The target was a DUF3775 domain-containing protein from the bacterium Tateyamaria, and the binder was a nanobody, a single antibody domain that usually grips its target through three loops, CDR1 to CDR3. Residues are numbered straight along each chain as shown, not by an antibody scheme.

Target sequence: MELEIERAVVAQVVLMGRELERAEAELRGLIDRLDTDEQAELIAIMWVGRGAFEPDDWNEALHTAESEATTPCADYLLGTPHFTDHLEAGMEALGLPLGDDEDALLR

Starting design: QVQLVESGGGLVQPRGSLRLSCAASGFTESIDVYSWYRQAPGKEREMVSTINLRLGIINYSDSVKGRFTISRDNAKNTVYLHMNSLKPEDTAVYYCNAMAIWDNPWGQGTQVTVSS

The predicted pose of the binder on its target:
Amino acid sequence: MELEIERAVVAQVVLMGRELERAEAELRGLIDRLDTDEQAELIAIMWVGRGAFEPDDWNEALHTAESEATTPCADYLLGTPHFTDHLEAGMEALGLPLGDDEDALLR
Amino acid sequence: QVQLVESGGGLVQPRGSLRLSCAASGFTESIDVYSWYRQAPGKEREMVSTINLRLGIINYSDSVKGRFTISRDNAKNTVYLHMNSLKPEDTAVYYCNAMAIWDNPWGQGTQVTVSS
């Protein structure tokens, strides 16, 4: 499975999202600079991780994220409780676990 | 968009029971997950229970398993939290949350106080 958004970018969103007191402005900037396809993927990943969609329903989740956007992506994502855990769980469920990518960013 | 209103909070004695309600209105067909959270004074907001409408999956935090039950009335767009065997540490403001399509509404909360 291939994403438009890079796995390292998703990992960076997770790590920065766990440091919102110091990193919120930088994280919002990162998300705002993603193109609309990447933003839709980020949200669909979070929905899979939260359990709103099965991993096998990925195309439906992605289409819904693309067609139904009514809020700035960063506002919606950061306003979702536990969004970093959902992103990790979503990536794992899609067969793209973030462990190595997160480790690389912490070095 | 979606609006949520909680009700049913109050003062109750230890080992008592209480039922909270979360009534949804607006674009309720977009809701995939309802959640109950709670926040005690000076504490972070924590998840209590979730009900995933798409998958039919229910989850509880370890602190409430066996004592609390989440349920839903489709006809009324209302989610309930049935709280039994209440303890003083259950004292908190309880919030309803929905995961809707591009909308993440919260209610204003309902106070539950379990007297010691």

Nothing here was measured: the structures were predicted, and each change in binding is a computer model's judgment of a predicted interface.

The starting design sat on a site built from target helices and the loops between them. CDR3 carried most of the contact. Its W102 lay against the target's I43, W47, A65, E68, A69, T71, C73 and Y76, with hydrogen bonds to the backbone of A65 from its side chain and to T70 and T71 from its own backbone. Beside it, the binder's M99 touched W47, R50 and A52 of the target, and I101 touched W47, T64 and E68. N104 lay on the target's Y76 and hydrogen-bonded to the backbone of G79. From CDR2, N52 hydrogen-bonded to the backbone of the target's G51, and R54 reached toward a pair of acids. This was the first current lead.

The first design carried three edits: R to L at position 54, D to G at position 103 and N to F at position 104. R54, in CDR2, formed salt bridges with the target's D57 and E60, touched F53 and hydrogen-bonded to the backbone of A52. In CDR3, D103 made only slight contact with Y76, and N104 had the contacts described above. Computed binding went down, and the starting design stayed the current lead. The new side chains had no reliable predicted placement. A likely factor is that leucine has no charge to offer the target's D57 and E60, though three edits came together.

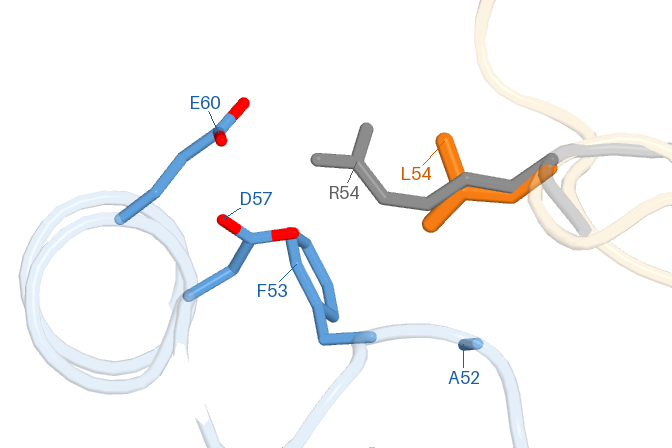
Position 54 in close-up, R to L, with the old side chain gray, the new one orange and laid onto the earlier design's pose, and the target's A52, F53, D57 and E60 blue. These views use one predicted model apiece and draw its polar contacts as dashes; the text goes by what most predictions agree on, which may be fewer bonds.

The next design combined L to K at position 55, N to Y at position 97 and I to T at position 101. L55, in CDR2, rested on the target's E54, N97 hydrogen-bonded to R50, and I101 lay on W47, T64 and E68. Computed binding held level, so the current lead did not change. K55 now sat on the target's G51, and Y97 touched P81 and hydrogen-bonded to the backbone of G79, while T101 kept only W47. The new tyrosine contacts may have made up for what the smaller, more polar threonine gave away.

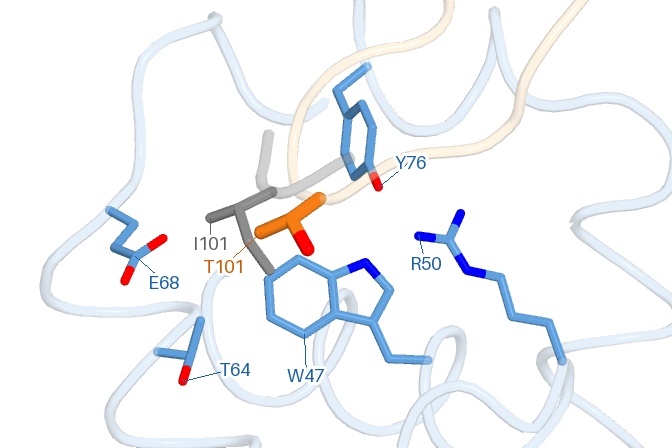
Position 101 in close-up, I to T, with the target's W47, R50, T64, E68 and Y76.

Two CDR3 neighbors changed next: I to S at position 101 and W to D at position 102. I101 touched the target's W47, T64 and E68, and W102 made the broadest contact in the interface. Computed binding went down, leaving the current lead in place. Neither new residue could be placed with confidence. Aspartate probably suited this spot poorly, being small and charged where a large aromatic had lain against the target's W47 and Y76.

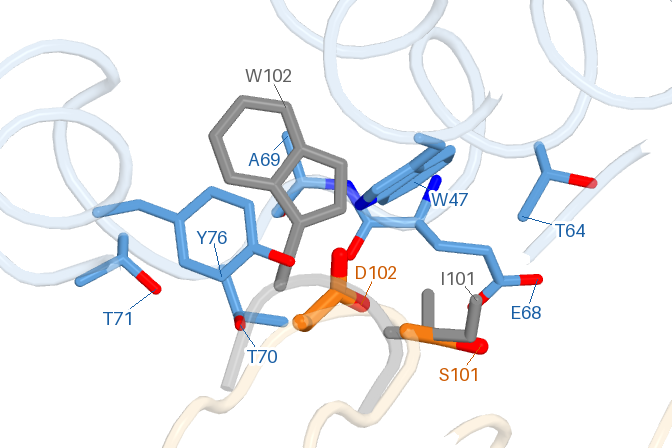
Positions 101 and 102 in close-up, I to S and W to D, laid onto the earlier design's pose, with the target's W47, T64, E68, A69, T70, T71 and Y76.

The following design had S to A at position 35, L to R at position 55 and M to Q at position 99. S35, in CDR1, made slight contact with the target's R50. L55 rested on E54, and M99 on W47, R50 and A52. Computed binding went up by a wide margin, and this design became the current lead. Q99 now hydrogen-bonded to the target's R50 and also touched P81, R55 lay on G51, and A35 had no steady contact. W102 lost its touch on T71. A polar side chain beside the charged R50 may have helped, but the gain belongs to the three edits jointly.

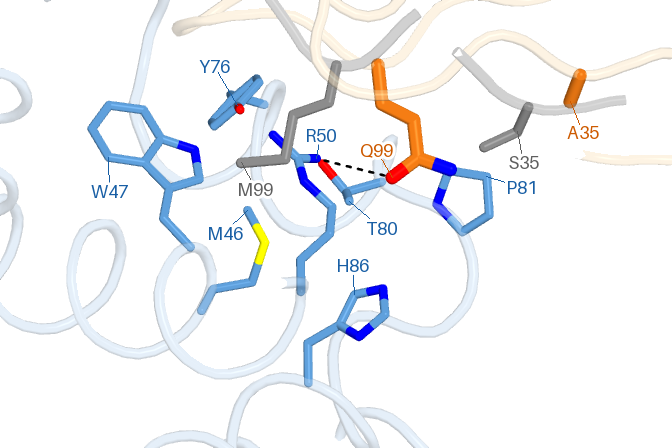
Positions 35 and 99 in close-up, S to A and M to Q, with the target's M46, W47, R50, Y76, T80, P81 and H86.

On that lead, E to P at position 29 was paired with Q to M at position 99. E29, in CDR1, had no steady contact with the target, while Q99 had its hydrogen bond to R50 and its contact with P81. Computed binding fell steeply; the current lead stayed. The new side chains' positions were too uncertain to read. Methionine could not have replaced the hydrogen bond to R50, but proline, which stiffens a backbone, may equally have been to blame.

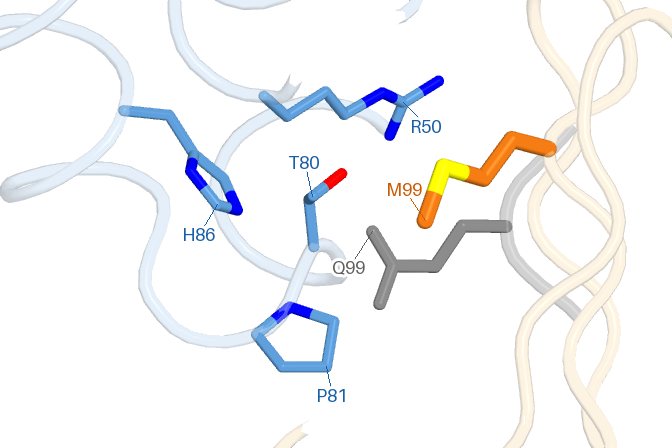
Position 99 in close-up, Q to M, with the target's R50, T80, P81 and H86.

The next two edits were R to Q at position 55 and N to E at position 104. R55 lay on the target's G51. In this lead N104 was well held, with hydrogen bonds to T80 and to the backbone of Y76 and G79. Down went computed binding, by a large amount, and the current lead was kept. No dependable contacts were predicted for either replacement. Glutamate is longer than asparagine and charged, so it probably could not keep the same set of hydrogen bonds.

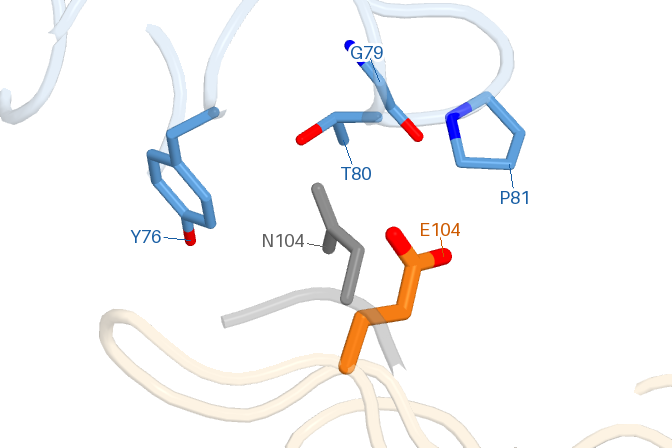
Position 104 in close-up, N to E, with the target's Y76, G79, T80 and P81.

Then came R to D at position 54 with A to E at position 100. R54 now lay on the target's G51, and A100, in CDR3, hydrogen-bonded to Y76 through its backbone. Computed binding dropped heavily, and the current lead held its place. Where the two new acids would sit was unclear. One plausible reason is charge: aspartate at position 54 would put a negative group in a region where the target has acids of its own, D57 and E60.

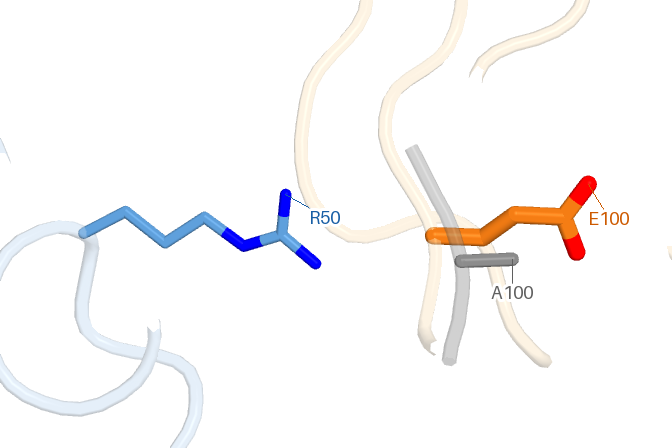
Position 100 in close-up, A to E, with the target's R50.

N to D at position 97 and N to Y at position 104 made up the next design. N97 made only slight contact with the target's P81, whereas N104 had its hydrogen bonds to T80, Y76 and G79. Again computed binding went down sharply, with no change of lead. Neither new side chain was placed reliably. Tyrosine is much bulkier than asparagine and may not have fitted where N104 had been held.

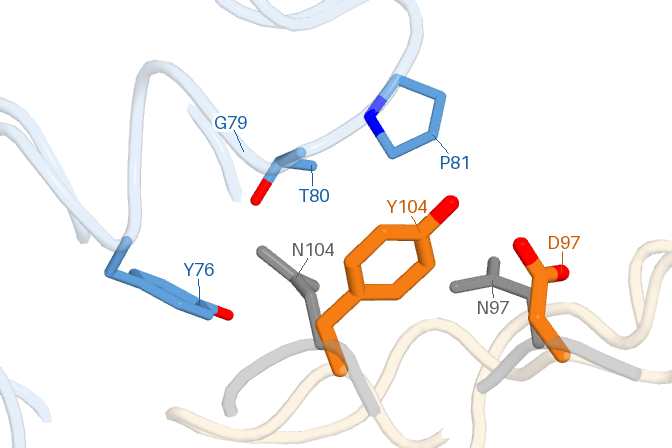
Positions 97 and 104 in close-up, N to D and N to Y, with the target's Y76, G79, T80 and P81.

Position 99 changed again, Q to M, this time with V to I at position 33. V33, in CDR1, lay on the target's R50, the same residue that Q99 hydrogen-bonded. Computed binding was essentially unchanged, and the current lead remained. I33 kept the contact with R50. M99 also touched R50 but lost the hydrogen bond and the contact with P81. The larger isoleucine may have offset that loss, though the contacts do not show it.

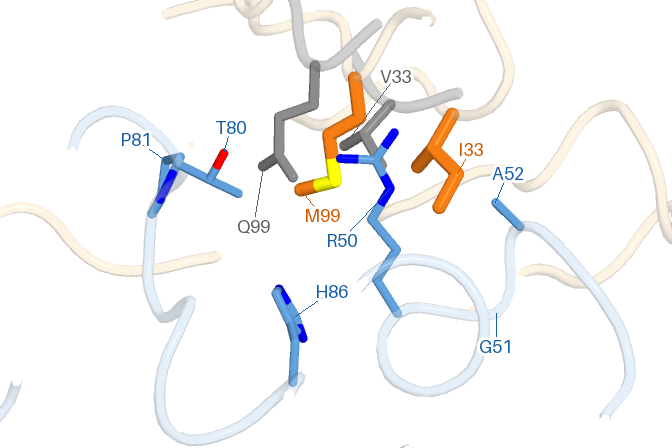
Positions 33 and 99 in close-up, V to I and Q to M, with the target's R50, G51, A52, T80, P81 and H86.

Three edits followed: V to G at position 33, I to V at position 101 and D to N at position 103. V33 lay on the target's R50, I101 on W47, and D103 made slight contact with Y76. Computed binding fell by a large margin, so the current lead stood. None of the three could be placed with confidence. Glycine has no side chain to cover R50, which may account for part of the fall.

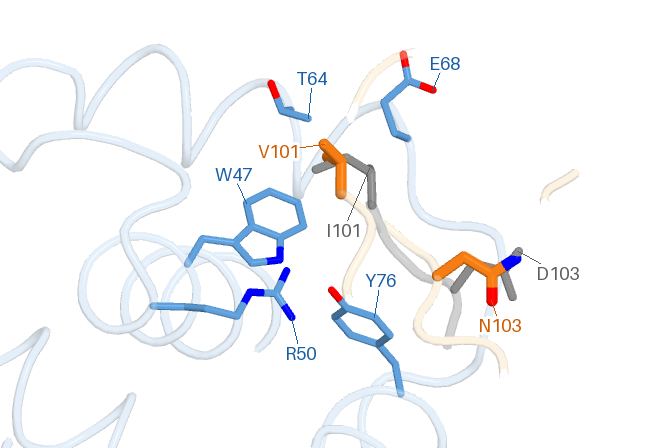
Positions 101 and 103 in close-up, I to V and D to N, with the target's W47, R50, T64, E68 and Y76.

The next design paired V to I at position 33 with I to L at position 101. The old residues lay on the target's R50 and W47, respectively. Computed binding rose strongly, and this design became the current lead. At the edited positions the listed contacts were the same as before. The differences were nearby: Q99 gained hydrogen bonds to the target's H86 and to the backbone of P81, and W102 touched A65 again. Slightly different nonpolar shapes may have let these neighbors settle better, but the two edits were not separated.

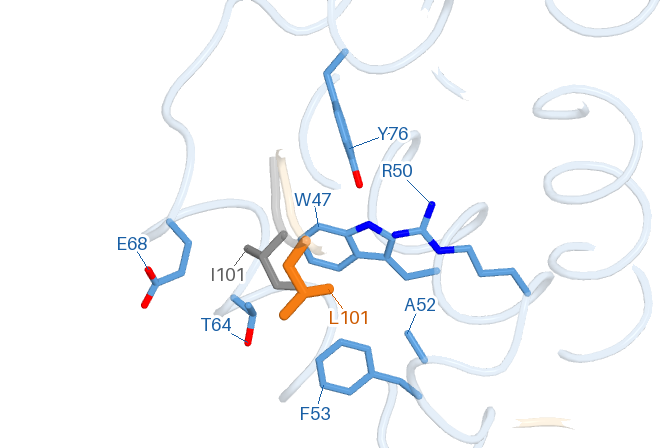
Position 101 in close-up, I to L, with the target's W47, R50, A52, F53, T64, E68 and Y76.

On the new lead, S to T at position 30, Q to M at position 99 and D to S at position 103 were made together. S30 had no steady contact, and D103 touched Y76 slightly. Q99 hydrogen-bonded to the target's R50, H86 and the backbone of P81, and also touched T80. Computed binding dropped a long way, and the current lead stayed. M99 kept contact with R50 and P81 but none of the hydrogen bonds, the probable main cost. T30 and S103 behaved like the residues they replaced. Elsewhere, R55 lost its hydrogen bond to the backbone of V48 and N104 its contact with G79, while L101 gained F53.

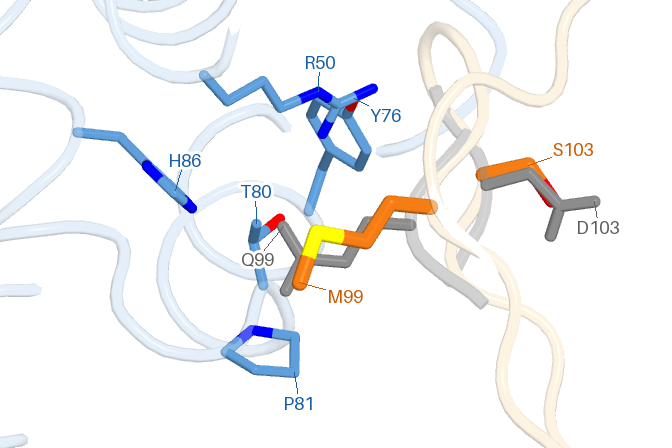
Positions 99 and 103 in close-up, Q to M and D to S, with the target's R50, Y76, T80, P81 and H86.

I to T at position 57, Q to D at position 99 and D to E at position 103 came next. I57, in CDR2, had no steady contact with the target; Q99 and D103 were as just described. Computed binding went down, and the lead was unchanged. D99 only grazed R50, T80 and P81, perhaps because aspartate is shorter than glutamine. N104 also lost its hydrogen bonds to the backbone of Y76 and G79, although R55 gained contact with R50. T57 still had no steady contact, and E103 still met Y76 only slightly.

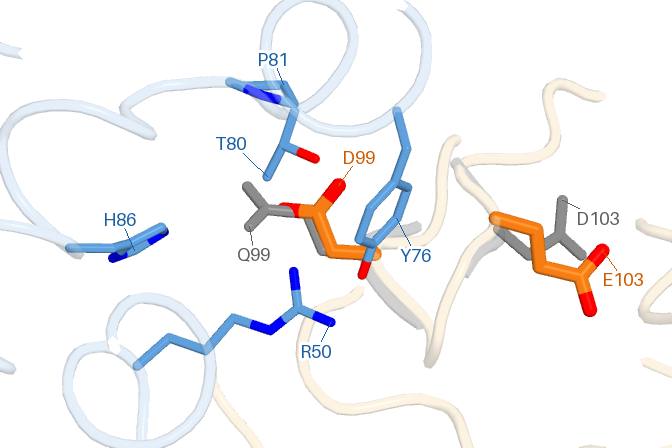
Positions 99 and 103 in close-up, Q to D and D to E, with the target's R50, Y76, T80, P81 and H86.

Another set put S back at position 35 in place of A, with Q to E at position 99 and D to P at position 103. A35 had no steady target contact, Q99 held its hydrogen bonds to R50, H86 and P81, and D103 touched Y76 slightly. Computed binding fell far below the current lead, which was retained. The new residues had no trustworthy placement, so contacts cannot explain the fall. Proline's stiffness in CDR3 is one possible cause.

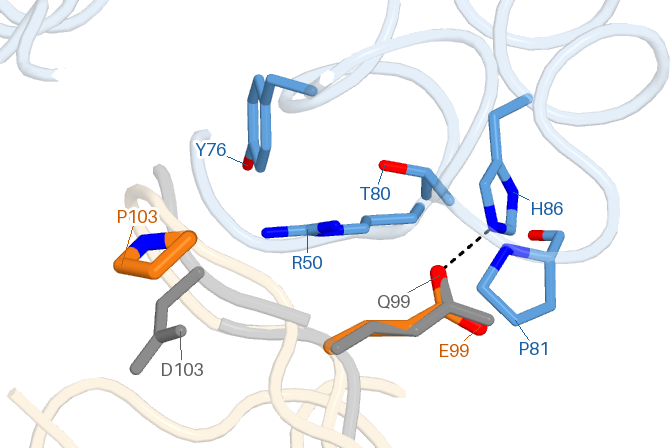
Positions 99 and 103 in close-up, Q to E and D to P, with the target's R50, Y76, T80, P81 and H86.

The next pair was D to S at position 32 and L to W at position 101. D32, in CDR1, formed a salt bridge with the target's R50 and touched A52, while L101 lay on W47. Computed binding went down greatly; the current lead was kept. W101 in fact touched more of the target, adding F53, T64 and E68 to W47, and R54 regained a salt bridge with D57. But S32 kept only A52, and R55 lost its hydrogen bond to the backbone of V48. Losing the charge pair with R50 may have outweighed the added aromatic contact.

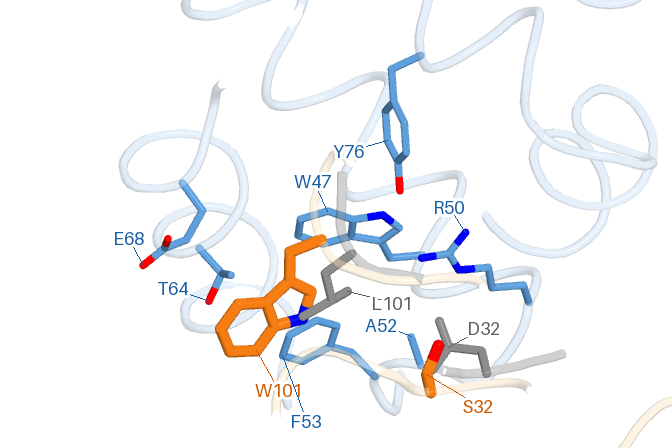
Positions 32 and 101 in close-up, D to S and L to W, with the target's W47, R50, A52, F53, T64, E68 and Y76.

Position 32 changed again, D to N, together with R to G at position 55 and L to G at position 101. D32 had its salt bridge with the target's R50, R55 hydrogen-bonded to the backbone of V48 and G49, and L101 lay on W47. Computed binding sank by a large amount, and the lead did not move. No replacement had a reliable position. Asparagine is neutral and the glycines have no side chains, so all three original interactions were probably weakened or lost.

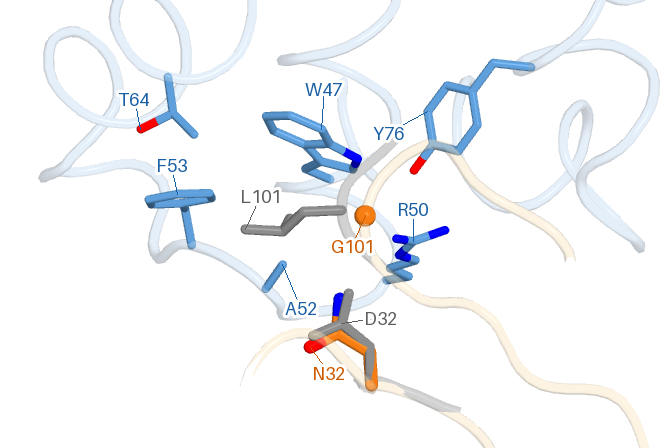
Positions 32 and 101 in close-up, D to N and L to G, laid onto the earlier design's pose, with the target's W47, R50, A52, F53, T64 and Y76.

Then Q to R at position 99 was joined by N to K at position 104. Q99 had its hydrogen bonds to R50, H86 and P81 of the target, and N104 its own to T80, Y76 and G79. Computed binding went down steeply, and the current lead stood. Neither long, positive side chain was placed with confidence. Arginine at position 99 would probably be repelled by the target's R50, which has the same charge.

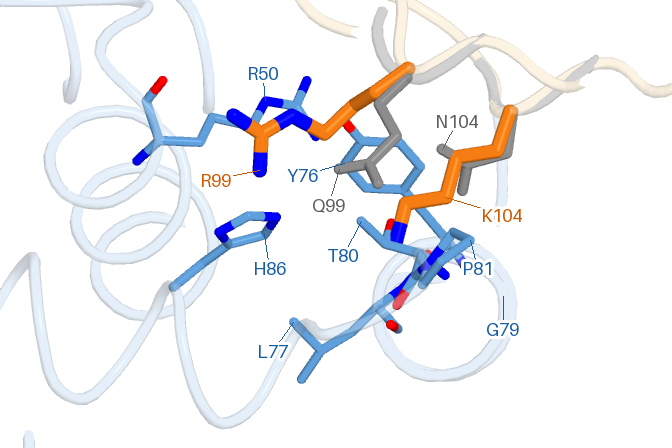
Positions 99 and 104 in close-up, Q to R and N to K, laid onto the earlier design's pose, with the target's R50, Y76, L77, G79, T80, P81 and H86.

The overall best was therefore the design that brought in I33 and L101 on top of A35, R55 and Q99. Its computed binding was far above that of the starting design.

Final design: QVQLVESGGGLVQPRGSLRLSCAASGFTESIDIYAWYRQAPGKEREMVSTINLRRGIINYSDSVKGRFTISRDNAKNTVYLHMNSLKPEDTAVYYCNAQALWDNPWGQGTQVTVSS

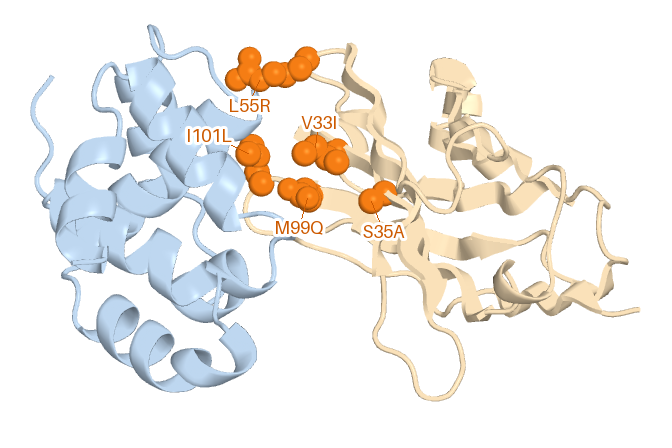
The whole final complex, with the target pale blue, the binder pale orange and the side chains that differ from the start shown as orange spheres.

The predictions favor a binder that covers the target's W47 and Y76 with nonpolar and aromatic surface and meets R50 with a negative or neutral polar group. W102 makes the broadest contact, and its one replacement, aspartate, came in a design that fell. Position 101 favors a mid-sized nonpolar side chain, leucine in the best design; threonine was tolerated once, while serine, glycine, valine and tryptophan all appeared in designs that lost ground. Position 33 favors isoleucine or valine over glycine.

Around R50, aspartate at position 32 looks worth keeping, since both serine and asparagine came with large drops. Glutamine looks best at position 99: aspartate, glutamate and arginine all came with losses, and methionine held level only alongside I33. Asparagine at position 104 appears hard to replace, as phenylalanine, glutamate, tyrosine and lysine each arrived with a fall. In CDR2, arginine is favored at positions 54 and 55, near target acids and backbone, though lysine at 55 was tolerated in the starting design.

Most of these edits came in groups, so single positions carry real doubt, and position 103, where every change accompanied a loss, was never tested alone. One weak point remains untested: the binder's E44 sits close to the target's E21, with like charges facing each other.